# A minibinder for the La-type domain of LHP1

The target is the HTH La-type RNA-binding domain of LHP1 from *Cryptococcus neoformans* var. *grubii* serotype A.

Target sequence: VPNLDPLRFYVLGQVEYYFSMQNLAMDFFLRQQMDSEGWIDIAMIASFNRIKSLTPETSIVRECMILSNYLEVREDKVRLSGAESHRWVLP

Starting binder: SNLSEAEEFKELSKELDKLIEKLSKSKDEETRELAKQIKELKPFAQYPPLLNTLINIIKKFLKEKAASGESEEGESN

Backbone model:
Amino acid sequence: VPNLDPLRFYVLGQVEYYFSMQNLAMDFFLRQQMDSEGWIDIAMIASFNRIKSLTPETSIVRECMILSNYLEVREDKVRLSGAESHRWVLP
Amino acid sequence: SNLSEAEEFKELSKELDKLIEKLSKSKDEETRELAKQIKELKPFAQYPPLLNTLINIIKKFLKEKAASGESEEGESN
């Protein structure tokens, strides 16, 4: 059972929005941060103003990302899980 | 779909309510506890993306439950 309060719920929702098809289709800055395997530093995501306004702690952002079915977390990096992992990587 | 935001919110809210009710009636205590947590968060989901996040949490939980094979969570439809 996930440990969610309203703060963590808002962080999770915001992160899932960043990685949504709706956002990624037009968010070239985020796509530029992806390595060739689709990984982005979690600290980069945590530095976004919308996320900082919710929490200063990268560890909370990481905990929230783990709750998402659409995200894969490894150490200090995050990417879309599964078949979508490479879809948005820039050529 | 081309639903307005208000219509999308209503549709997602109804879907979420159905999922919460289903989870609440489960014989599995962990599943019922999730239902309680999601129900408490629902008032904070004032826009469709936040409702989707709650629905996705439920779907992830159910997928993991099925993969574990712990229960015959066979809600045959």

All structures and outcomes here are computed predictions, untested by experiment.

## Helix 3 and the target loop at Asn69

Step 1 makes Lys60Tyr in binder helix 3, where the lysine rests against target Leu67, Ser68 and Asn69. Predicted affinity is essentially unchanged, so the starting sequence remains the working design. The tyrosine keeps the Asn69 contact and hydrogen-bonds to target Tyr70, apparently an even trade.

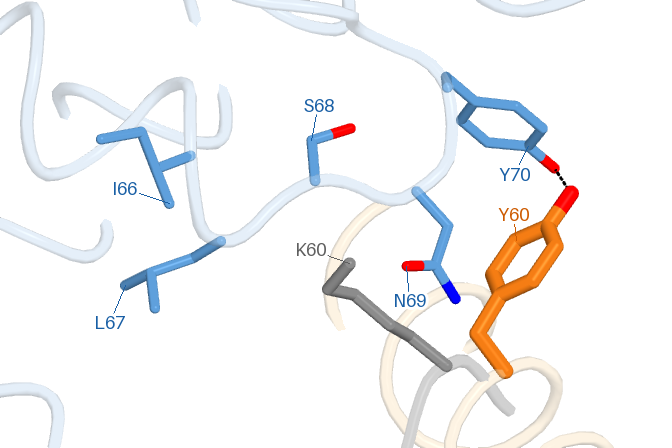
Lys60Tyr beside target Ile66 to Tyr70, with the old side chain gray, the new one orange and target residues blue. These views use one predicted model apiece and draw its polar contacts as dashes; the description keeps to bonds found in a majority of the models.

Step 2 combines Asn2Ser/Pro43Lys/Lys60Asp/Phe61Tyr; of the replaced residues, only Lys60 steadily touches the target. The set is computed to be unfavorable and is dropped. Binder Asp60 only grazes target Asn69, and Tyr61 brushes target Val1. Aspartate may be too short to pack as lysine and tyrosine do, although its effect is not isolated.

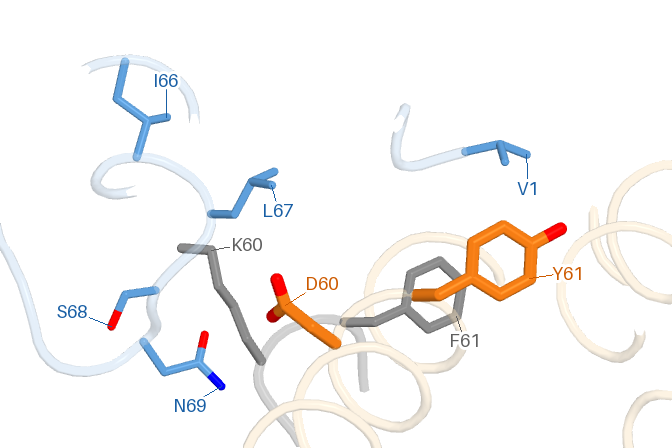
Lys60Asp/Phe61Tyr with target Val1 and Ile66 to Asn69.

## The central patch around target Phe9

In step 3, Leu50Val shortens a helix 3 side chain that lies against target Phe9 and Tyr10. Predicted affinity falls sharply, and leucine stays. The model can no longer place the binder reliably. A shorter, β-branched residue that offers no polar interaction in exchange probably covers these aromatic rings too poorly.

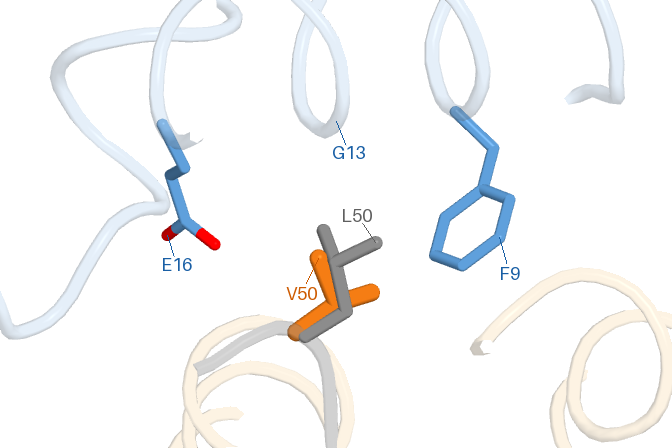
Leu50Val with target Phe9, Gly13 and Glu16, the old binder overlaid on the new pose.

Step 4 tries Glu30Val/Phe44Ala/Thr53Leu/Leu54Tyr. In binder helix 2, Glu30 hydrogen-bonds to the backbone of target Val1, and Phe44 covers target Pro6, Phe9 and Tyr10. In helix 3, Thr53 and Leu54 both meet target Phe9, and Thr53 hydrogen-bonds to target Glu16. A large predicted loss rules the set out. With no dependable pose, the cause could be lost packing, lost hydrogen bonds or crowding.

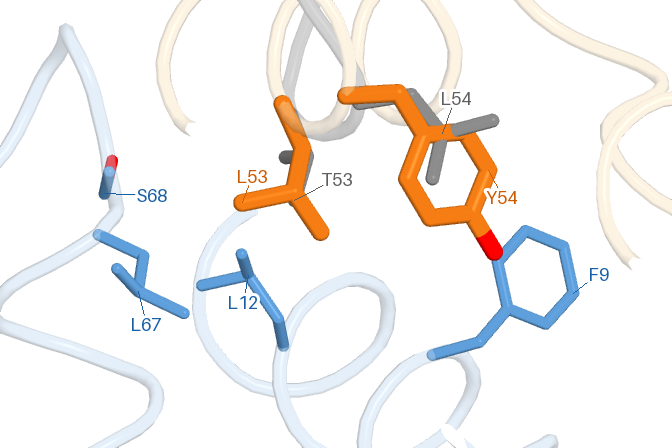
Thr53Leu/Leu54Tyr with target Phe9, Leu12, Leu67 and Ser68, the old binder overlaid on the new pose.

Step 5 introduces Glu33Val/Phe44Tyr/Leu50Phe/Asn56Lys. Binder Glu33 touches target Val1, Phe44 and Leu50 share target Phe9 and Tyr10, and Asn56 hydrogen-bonds to target Glu16 and Tyr70. By the model, this variant is far less likely to bind, and it is discarded. Its placement is uncertain; the bulkier side chains may overfill the patch, but no single substitution can be blamed.

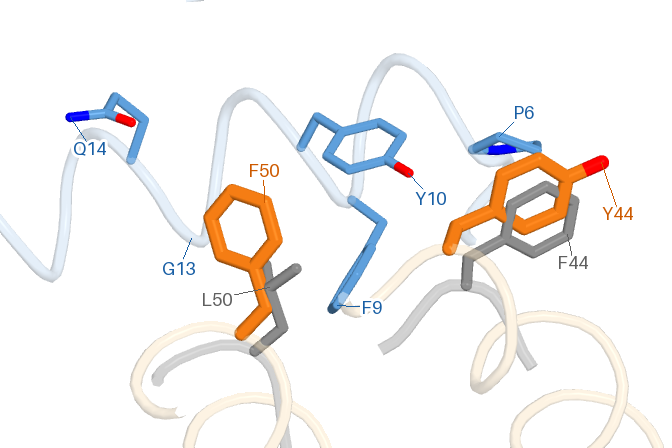
Phe44Tyr/Leu50Phe with target Pro6, Phe9, Tyr10, Gly13 and Gln14.

## The face of helix 3 opposite target Glu16

Step 6 makes Asn56Leu alone, replacing the amide that bonds to target Glu16 and Tyr70. Predicted affinity falls, and asparagine is retained. Leucine still leans on Tyr70 but its side chain cannot hydrogen-bond, which suggests that this site needs polar contact.

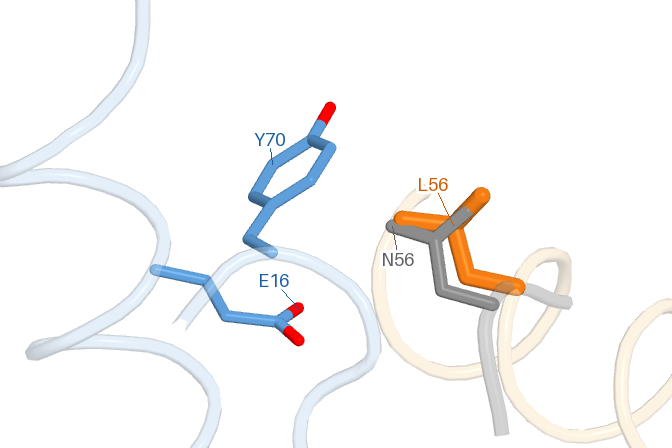
Asn56Leu with target Glu16 and Tyr70.

Step 7 applies Thr53Tyr/Asn56Met/Ile57Tyr/Lys60Ser along helix 3. It replaces the binder's hydrogen-bond partners for target Glu16, the isoleucine on target Leu12 and the lysine beside the target loop. The combination is computed to be strongly unfavorable and is not kept. No trustworthy pose emerges, perhaps because the tyrosines are too large for this face.

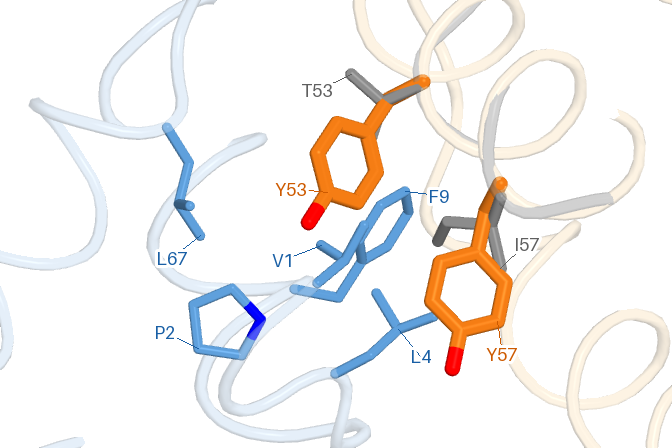
Thr53Tyr/Ile57Tyr with target Val1, Pro2, Leu4, Phe9 and Leu67, the old binder overlaid on the new pose.

In step 8, Pro49Gln changes a residue early in helix 3 that has no steady target contact. A slight predicted gain makes this the working design. The glutamine lightly touches target Gly13, Glu16 and Tyr17, while binder Lys60 gains a hydrogen bond to the backbone of target Ile66. These modest additions may explain the difference.

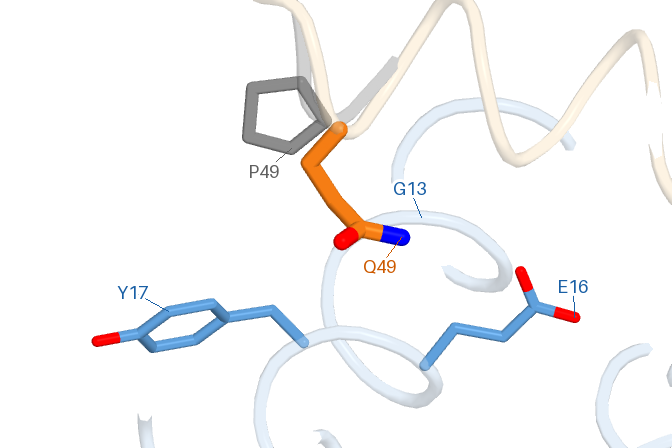
Pro49Gln with target Gly13, Glu16 and Tyr17.

Step 9 tests Leu41Gly/Gln49Trp/Leu54Met/Ile57Trp. Binder Leu41 sits against target Leu4, Asp5, Pro6 and Phe9, and Gln49 skims the target helix; Leu54 and Ile57 meet target Phe9 and Leu12, respectively. Predicted affinity falls steeply, leaving the working design unchanged. The model finds no reliable arrangement. Glycine plausibly leaves a cavity and loosens helix 2, while the tryptophans demand extra room.

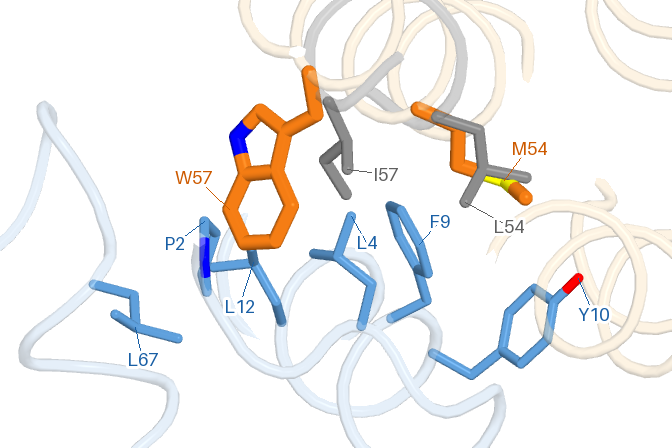
Leu54Met/Ile57Trp with target Pro2, Leu4, Phe9, Tyr10, Leu12 and Leu67, the old binder overlaid on the new pose.

Step 10 makes Thr53Ser/Asn56Ser. Binder Thr53 currently touches target Phe9 and Leu12 and hydrogen-bonds to Glu16, while Asn56 bonds to target Tyr70. The predicted gain is large, and both serines are carried forward. Each hydrogen-bonds to target Glu16; Ser56 also bonds to the backbone of target Asn69, and binder Ile57 now reaches target Leu4. Small hydroxyl side chains probably let the helix settle closer while satisfying the carboxylate.

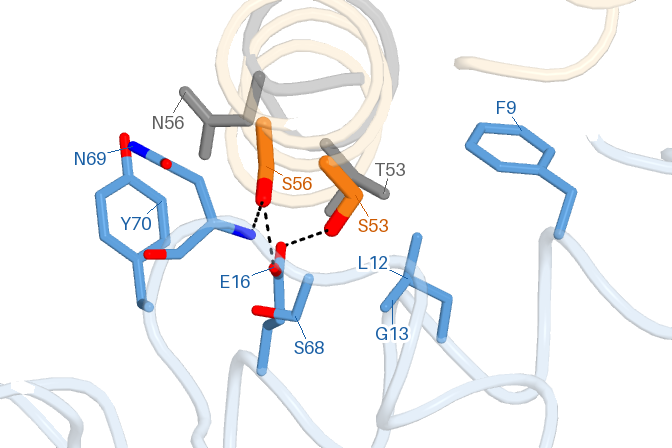
Thr53Ser/Asn56Ser with target Phe9, Leu12, Gly13, Glu16 and Ser68 to Tyr70.

Step 11, Gln49Pro/Ser56Asn, restores two starting residues, replacing the glutamine now lying on target Tyr17 and the serine bridging target Glu16 and Asn69. This is computed to be strongly unfavorable and is rejected. Proline only brushes Tyr17, and asparagine scarcely meets Glu16. The lost hydrogen bonds are a likely contributor, and Ser53 by itself appears insufficient.

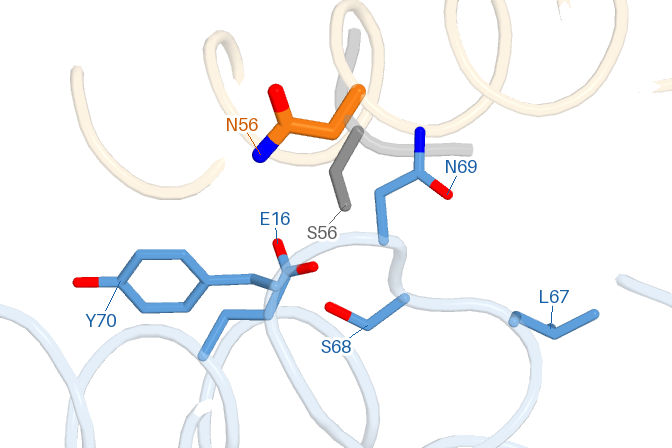
Ser56Asn with target Glu16 and Leu67 to Tyr70.

In step 12, Ser53Thr returns a methyl group to the residue that touches target Leu12 and bonds to Glu16. The variant is less likely to bind, by the model, so serine stays. Threonine keeps the hydrogen bond and adds contact with target Phe9 and Gly13, but binder Gln37 and Lys60 lose their bonds to the backbones of target Leu4 and Ile66. Extra local bulk seems to spoil the fit elsewhere.

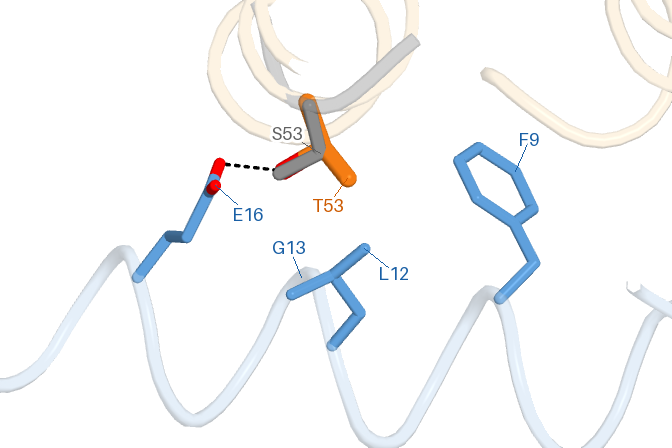
Ser53Thr with target Phe9, Leu12, Gly13 and Glu16.

## The start of helix 3 and the binder loops

Step 13 makes Asn52Ser, at a helix 3 residue in only glancing contact with target Glu16. A large predicted loss follows, and the substitution is set aside. The serine hydrogen-bonds to target Asn69, but the binder shifts and its Leu41 leaves target Asp5 and Pro6. The new pose, with these neighboring side chains, seems to surrender more than it gains.

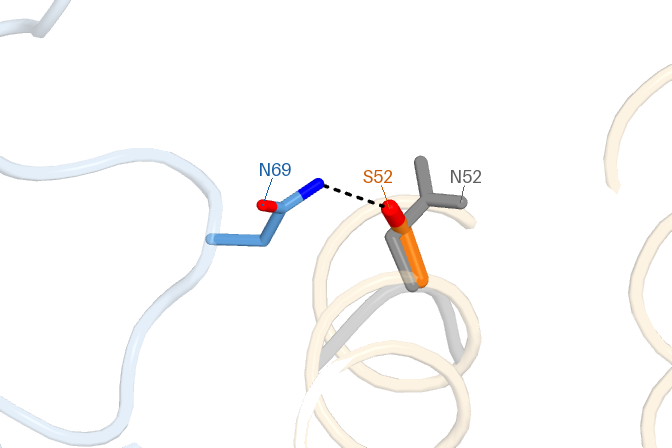
Asn52Ser with target Asn69, the old binder overlaid on the new pose.

Step 14 places Ser4Thr in the binder's N-terminal loop, where serine has no lasting target contact. Predicted affinity holds about level, and the working design stands. Threonine makes no steady contact either, which probably explains the indifference.

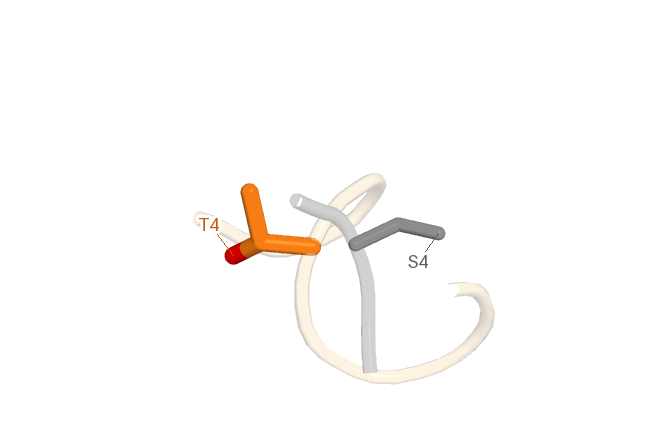
Ser4Thr, with no target residue near enough to draw.

Step 15 combines Tyr47Met/Leu50Thr/Asn52Ser/Ser71Ile. Binder loop residues Tyr47 and Ser71 lack steady contacts, Leu50 lies on target Phe9 and Tyr10, and Asn52 grazes target Glu16. The set is computed to be slightly favorable and is adopted.

The pose shifts. Binder Met47 rests on target Glu16 and Tyr17, Thr50 touches target Phe9 and hydrogen-bonds to Glu16, and Ser52 bonds to target Asn69; binder Ile71 has no steady partner. Threonine resembles valine in shape, but its hydroxyl may support the shifted pose, helping to explain why Asn52Ser is tolerated here. No substitution can be credited individually.

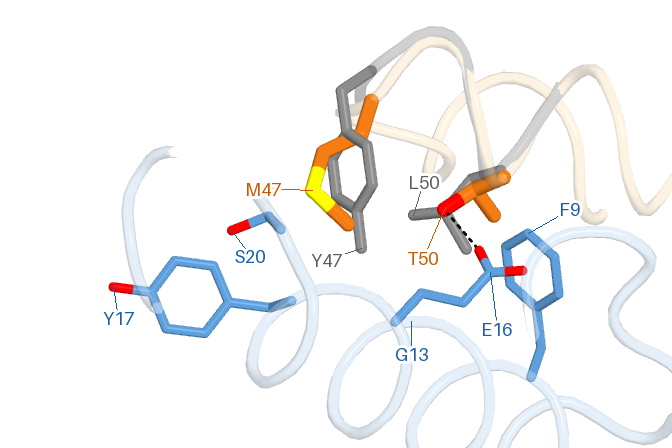
Tyr47Met/Leu50Thr with target Phe9, Gly13, Glu16, Tyr17 and Ser20, the old binder overlaid on the new pose.

## The whole interface

The best design carries Tyr47Met/Pro49Gln/Leu50Thr/Asn52Ser/Thr53Ser/Asn56Ser/Ser71Ile. Its interface is confidently modelled, and its predicted gain over the start is large.

Final binder: SNLSEAEEFKELSKELDKLIEKLSKSKDEETRELAKQIKELKPFAQMPQTLSSLISIIKKFLKEKAASGEIEEGESN

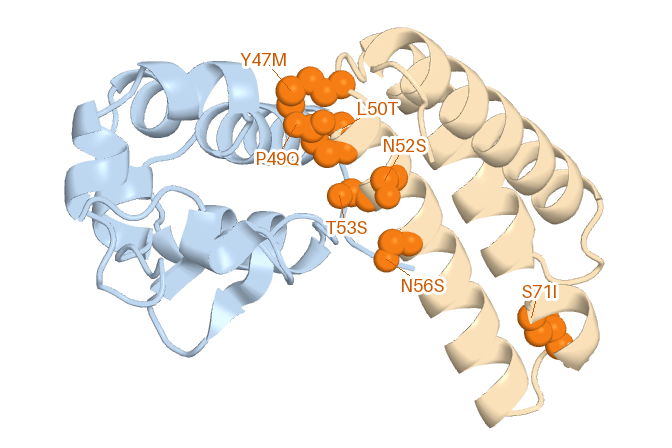
The final complex, with the target pale blue, the binder pale orange and side chains that differ from the start as orange spheres.

The predictions favor a nonpolar cradle for target Phe9, built from binder Leu41, Phe44, Ala45 and Leu54. The target's N-terminal stretch is met by hydrophobic binder Leu34, Ile57 and Phe61, with Glu30 and Gln37 hydrogen-bonding to its backbone.

Toward target Glu16, Ser68 and Asn69, they favor small hydroxyl side chains on the binder: serine at 53 and 56, and Thr50 with Ser52 in the combination that includes Met47. Binder Met47 and Gln49 cover target Tyr17 and Tyr70, respectively.

They disfavor Leu50Val or Asn52Ser alone, threonine in place of Ser53, leucine at 56, and combinations that strip large nonpolar side chains from helix 2 or load the center of helix 3 with aromatic rings.